User: My starting design is this nanobody: QVQLQESGGGLVQAGGSLRLSCAASGRTSGINFMGWYRQAPGKERELVATIMRDGNARYADSVRGRFTIARDNAKNTVYLQMNSLNPEDTAVYYCNAIDDPYGPVEYTQYWGQGTQVTVSS

Its target is from a winged helix DNA-binding domain-containing protein: MYNELDPVLSTPVRLAVVSALIKMKQADFSYLMEITKTTQGNLSHQLKKLNEAEYIEVIKTFKGNYPHTICKLTAKGRKAFEKYVEDIKKYLHL

How does the nanobody sit?

Reply: Its CDR1 and CDR2 lie against the target's strand residues Lys60, Phe62 and Pro67, while CDR3 reaches the helices around target Phe29, Gln40 and Leu47. Every structure and outcome here is computed, with nothing measured. Numbering is sequential along each chain, not by an antibody scheme. Substituted residues are always the binder's, their contact partners are the target's, and the template is the best design so far.

User: Phe33 in CDR1 rests on Lys60, Phe62 and Pro67. How does tyrosine in its place look for binding?

Reply: Promising: predicted binding improves, and this mutant becomes the template. The ring keeps its contacts and adds Thr61, while the hydroxyl hydrogen-bonds to the backbone of Thr61 and His68, probably anchoring it. Binder Pro101 also gains a backbone hydrogen bond to Lys60.

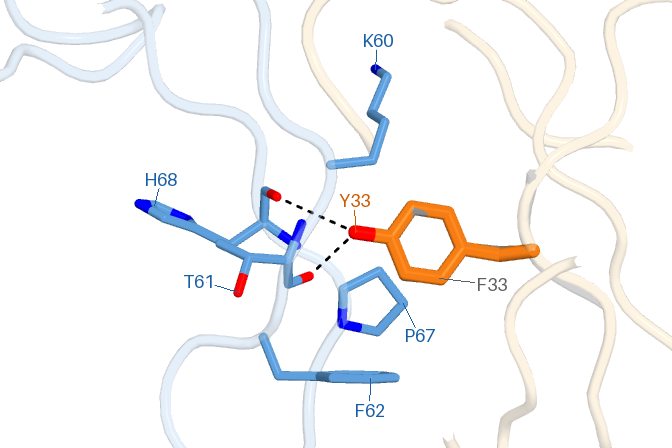
Tyrosine in place of Phe33 near target Lys60, Thr61, Phe62, Pro67 and His68, with the old side chain gray, the new orange and the target blue. In every panel, a dashed line is a polar contact in that particular model; only those that persist from model to model count as bonds in the text.

User: Asn32 touches Lys60, and Pro104 in CDR3 touches Phe29. Would aspartate and glycine in their respective places make a stronger or weaker candidate?

Reply: Neither; it is predicted to be equivalent, so the template stays. Asp32 forms a salt bridge with Lys60, but Gly104 only grazes Phe29 and other CDR3 contacts disappear. Gains and losses may cancel.

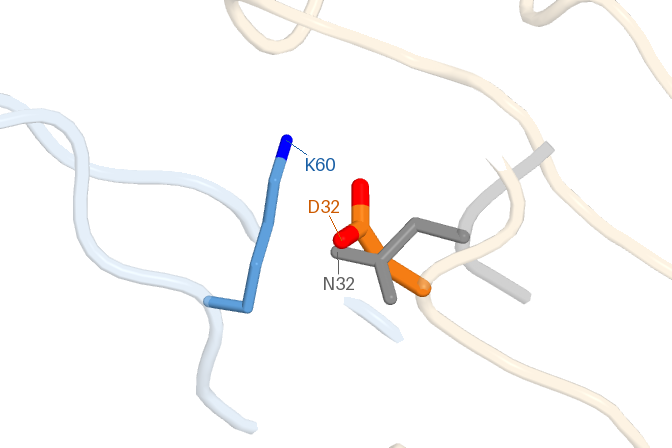
Aspartate in place of Asn32, beside target Lys60.

User: Tyr59's backbone hydrogen-bonds to Asn65, Pro104 touches Phe29, and Val105 touches Pro67. Is a mutant with threonine at 59, glycine at 104 and proline at 105 predicted to bind more strongly?

Reply: Yes, it appears to, and all three carry forward. Thr59 and Gly104 make little contact, but Pro105 settles against Phe29 and Gln40. Shifting the proline may suit the loop's shape, though no substitution is isolated.

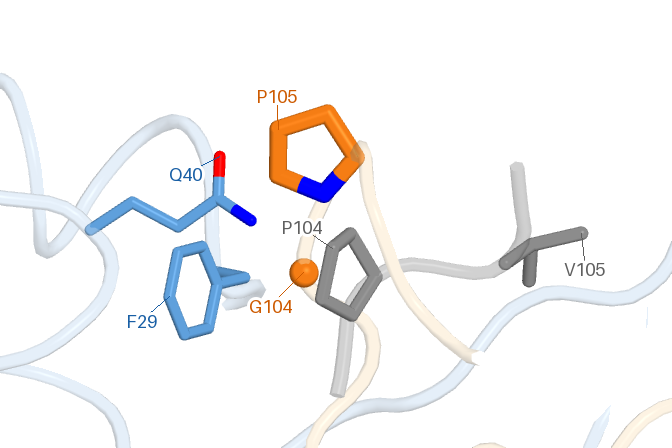
Proline in place of Val105 and glycine in place of Pro104 near target Phe29 and Gln40, with the old binder overlaid on the new pose.

User: Tyr102 lies against target Leu47, Lys48, Asn51 and Val58. Would you expect serine in its place to destabilise the complex?

Reply: Yes, the complex is likely destabilised, and the template stays. Ser102 reaches only Lys48, presumably leaving a largely nonpolar patch uncovered.

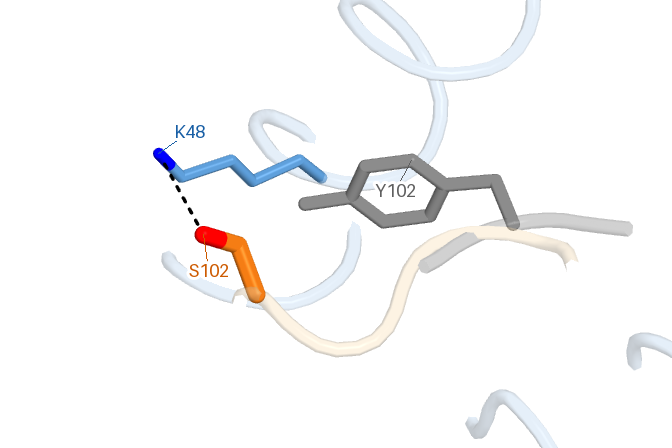
Serine in place of Tyr102 beside target Lys48, with the old binder overlaid on the new pose.

User: Asp100 hydrogen-bonds to Lys60 and Thr69, and Gly103 grazes Phe29 and Thr69. Do glutamine at 100 and leucine at 103 give better affinity than the template has?

Reply: No, predicted affinity is far poorer, and both are dropped. No reliable binding arrangement emerges, so contacts cannot explain it. Leucine may crowd the loop, or the aspartate may be needed.

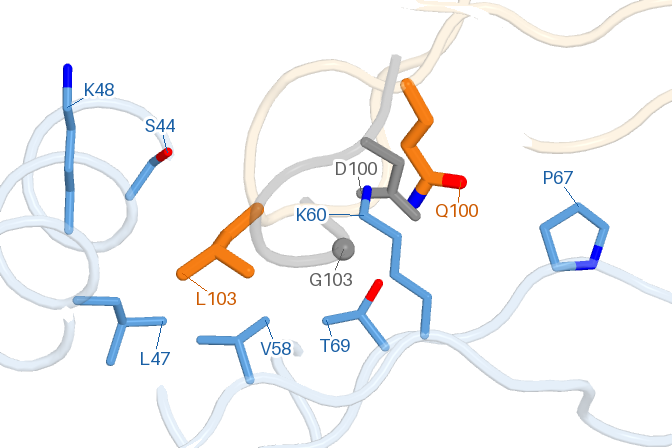
Glutamine in place of Asp100 and leucine in place of Gly103, with target residues including Lys60, Pro67 and Thr69.

User: Tyr33 bonds to the backbone of Thr61 and His68, and Pro101's backbone bonds to Lys60. Classify tryptophan in place of both as affinity-enhancing, affinity-reducing or neutral.

Reply: Affinity-reducing, by prediction, so neither stays. Trp33 keeps the Thr61 bond but loses the one to His68, and Trp101 trades the Lys60 bond for contact with Val58. Extra bulk apparently fails to replace those bonds.

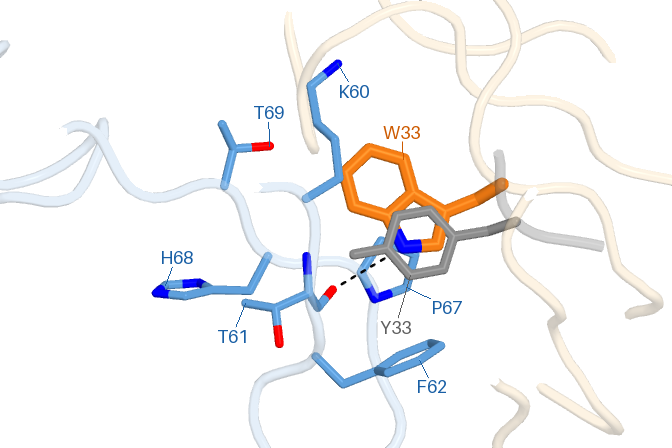
Tryptophan in place of Tyr33, near target Lys60, Thr61, Phe62, Pro67 and His68.

User: Thr50 touches Phe62, while Tyr107 has no consistent partner. How do methionine at 50 and arginine at 107 look?

Reply: Promising: modelled binding improves, and both join the template. Met50 spans Phe62 and Pro67, while Arg107 just brushes Pro67. A longer nonpolar side chain plausibly suits that surface, but either substitution could contribute.

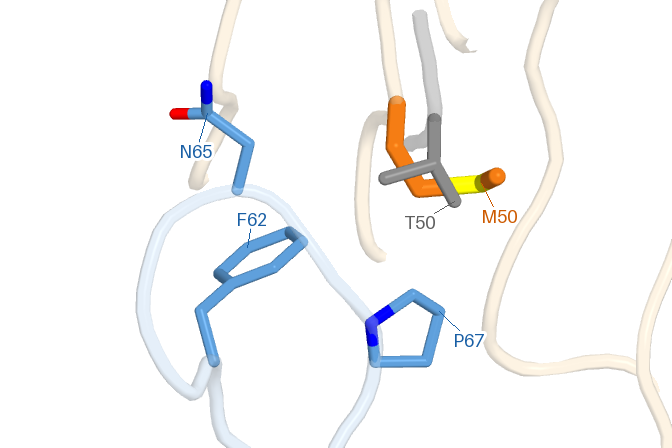
Methionine in place of Thr50, near target Phe62, Asn65 and Pro67.

User: Met52 contacts Lys60, Thr61 and Phe62, Pro105 contacts Phe29 and Gln40, and Glu106 hydrogen-bonds to Ser44. With arginine at 52, leucine at 105 and glutamine at 106, is the candidate stronger or weaker?

Reply: Weaker, the prediction suggests, so the template holds. Arg52 bonds to Lys60's backbone but brings positive charge near that lysine. Leu105 and Gln106 both engage Gln40, giving up Phe29 and Ser44. Any of these could be costly.

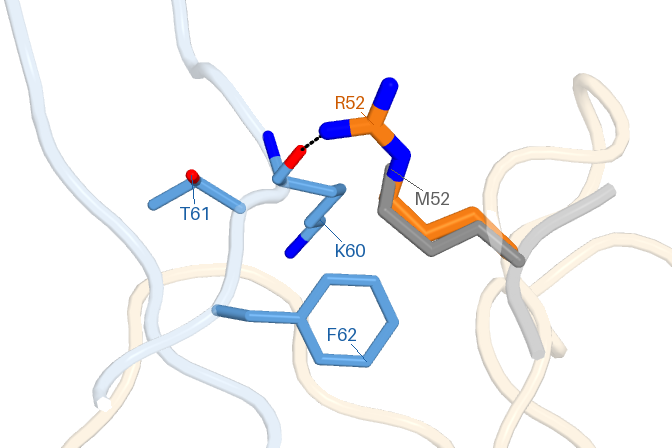
Arginine in place of Met52, beside target Lys60, Thr61 and Phe62.

User: Tyr33, Met52 and Arg58 all touch Phe62, and Arg58 also touches Asn65. Is a mutant with glutamine at 33, threonine at 52 and glutamate at 58 predicted to bind more strongly?

Reply: No, it appears to bind far more weakly and is set aside. Its placement is too uncertain to read contacts from. Changing three neighbours of Phe62 together, including the anchoring tyrosine, may remove too much support.

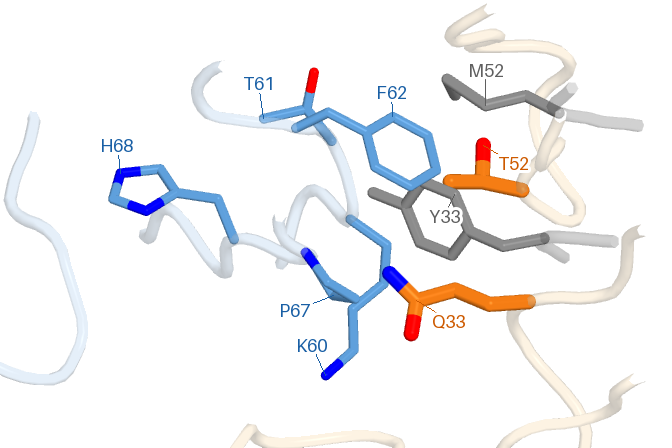
Glutamine in place of Tyr33 and threonine in place of Met52, with target Lys60, Thr61, Phe62, Pro67 and His68.

User: Met52 lies along Lys60 to Phe62, Thr59 grazes Asn65, and Pro105 meets Phe29 and Gln40. Would you expect isoleucine at 52, tyrosine at 59 and valine at 105 to destabilise the complex?

Reply: No, stability likely stays the same, as does the template. Ile52 keeps methionine's partners, Tyr59 restores the backbone bond to Asn65, and Val105 retains only Gln40. These small shifts may balance.

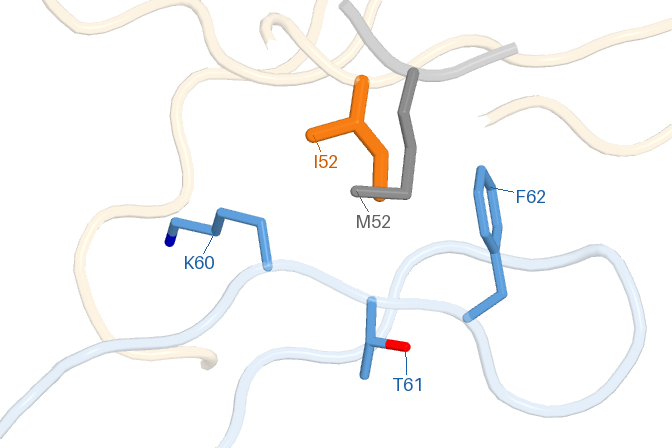
Isoleucine in place of Met52, beside target Lys60, Thr61 and Phe62.

User: Ala57 only brushes Phe62. Does glutamate in its place give better affinity?

Reply: No, computed affinity is about equal, so alanine stays. Glu57 hardly reaches Phe62 either, suggesting a peripheral position.

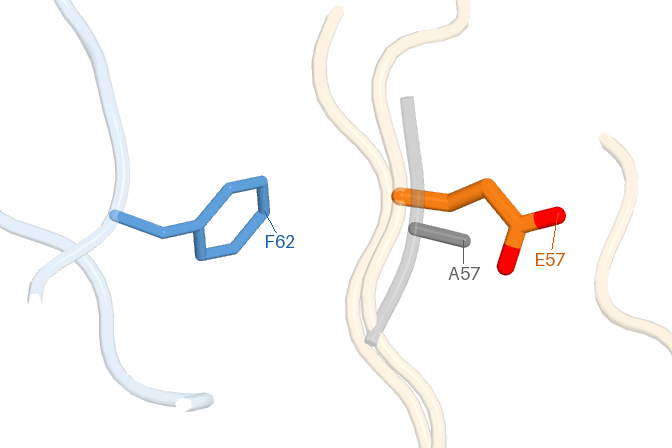
Glutamate in place of Ala57, near target Phe62.

User: Asn32 touches Lys60, and Met52 touches Lys60, Thr61 and Phe62. How would you classify aspartate at 32 with threonine at 52?

Reply: Affinity-enhancing, as predicted, and this becomes the template. Asp32 forms the salt bridge with Lys60, while the smaller Thr52 still meets Lys60 and Phe62. Charge pairing may help, but both substitutions appeared earlier in mutants that did not improve, so context seems to matter.

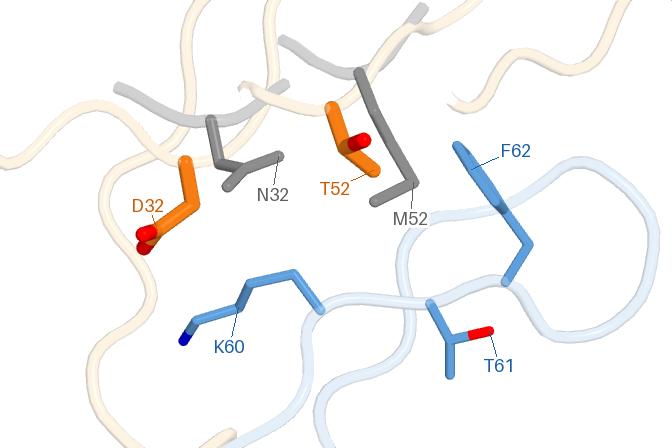
Aspartate in place of Asn32 and threonine in place of Met52, near target Lys60, Thr61 and Phe62.

User: Gly103 sits lightly against Phe29 and Thr69. How does glutamate in its place look?

Reply: Poor; predicted binding deteriorates, and glycine stays. Glu103 contacts Phe29 and hydrogen-bonds to Gln40 and Thr69, but binder Asp32 loses its salt bridge and other contacts shift. Fitting a side chain here seems to disturb the wider interface.

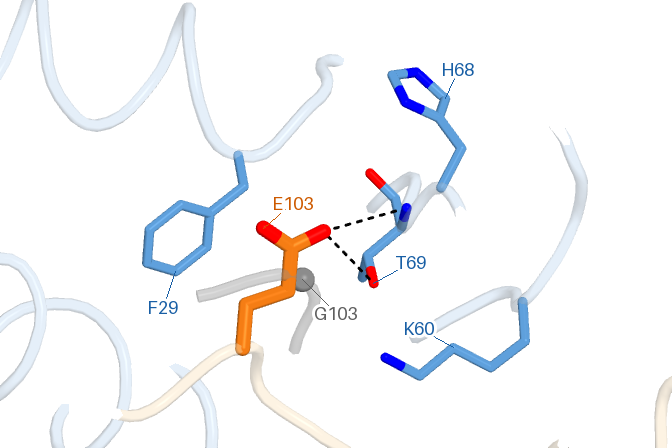
Glutamate in place of Gly103, among target Phe29, Lys60, His68 and Thr69.

User: Glu106 hydrogen-bonds to Ser44. Would aspartate in its place make a stronger or weaker candidate?

Reply: Neither; it seems equivalent in the model, and glutamate stays. Asp106 makes the same bond, so either length apparently serves.

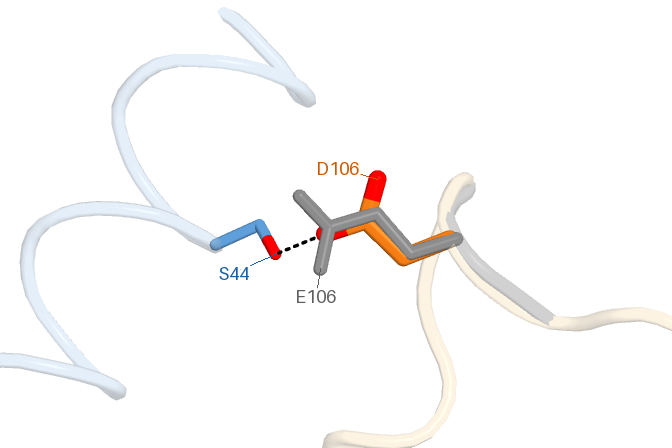
Aspartate in place of Glu106, beside target Ser44.

User: Tyr102 covers target Leu47, Lys48, Asn51 and Val58, and Gly104 grazes Phe29. Is a mutant with tryptophan at 102 and proline at 104 predicted to bind more strongly?

Reply: No, it appears to bind far more weakly, so neither is kept. Trp102 shifts from Lys48 and Asn51 toward Phe29, Thr69 and Cys71, and Pro104 finds no stable partner. Binder Asp100 loses its Thr69 bond, and binder Met50 leaves Pro67. The larger ring or the consecutive prolines may distort CDR3.

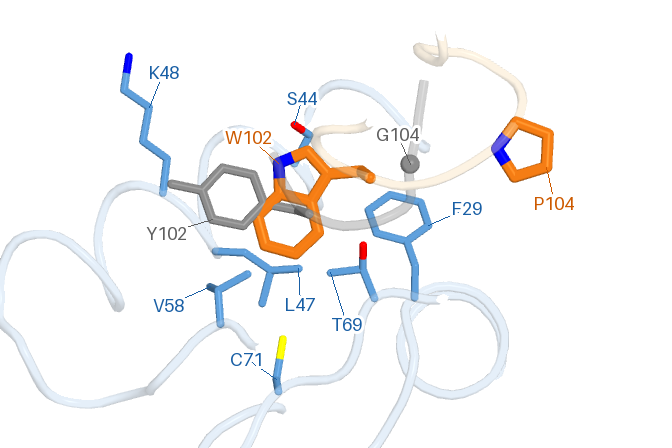
Tryptophan in place of Tyr102 and proline in place of Gly104, near target Phe29, Leu47, Val58, Thr69 and Cys71.

User: Thr52 touches Lys60 and Phe62, and Pro105 touches Phe29, Gln40 and Ser44. Would you expect valine at 52 and glycine at 105 to destabilise the complex?

Reply: Yes, it is likely destabilised, and the template stands. Val52 keeps both partners, whereas Gly105 only skims Gln40. Losing proline's contacts and rigidity is a plausible cause, though valine may contribute.

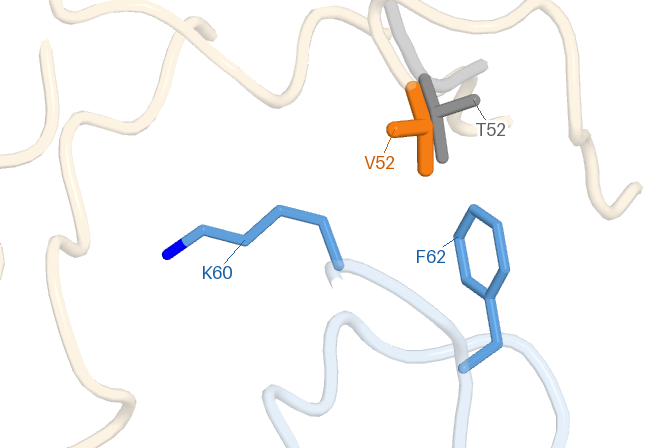
Valine in place of Thr52, beside target Lys60 and Phe62.

User: Which design is best overall?

Reply: The one carrying Asp32, Tyr33, Met50, Thr52, Thr59, Gly104, Pro105 and Arg107 is predicted to bind far better than the start, with a confidently modelled interface: QVQLQESGGGLVQAGGSLRLSCAASGRTSGIDYMGWYRQAPGKERELVAMITRDGNARTADSVRGRFTIARDNAKNTVYLQMNSLNPEDTAVYYCNAIDDPYGGPERTQYWGQGTQVTVSS

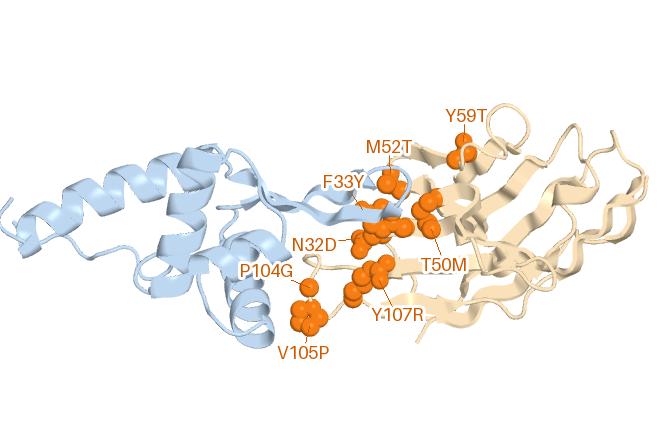
The final complex, with the target pale blue, the binder pale orange and side chains that differ from the start as orange spheres.

User: What does this target want from a binder?

Reply: Along the target's strands, the predictions favor tyrosine at binder position 33, combining ring contact with hydrogen bonds to the backbone. They also favor, though only in combinations, an acid at 32 facing Lys60, methionine at 50 over Phe62 and Pro67, and threonine at 52.

In CDR3, they favor keeping Asp100 and Pro101 bonded to Lys60, Tyr102 over target Leu47 and Val58, glycine at 103, and Gly104 followed by Pro105, which meets Phe29 and Gln40. Either acid serves at 106, facing Ser44.

They argue against serine at 102, larger residues at 103, and the combinations that put tryptophan at 33, 101 or 102 or strip the cover from Phe62. New contacts seem to help only when the existing anchors survive.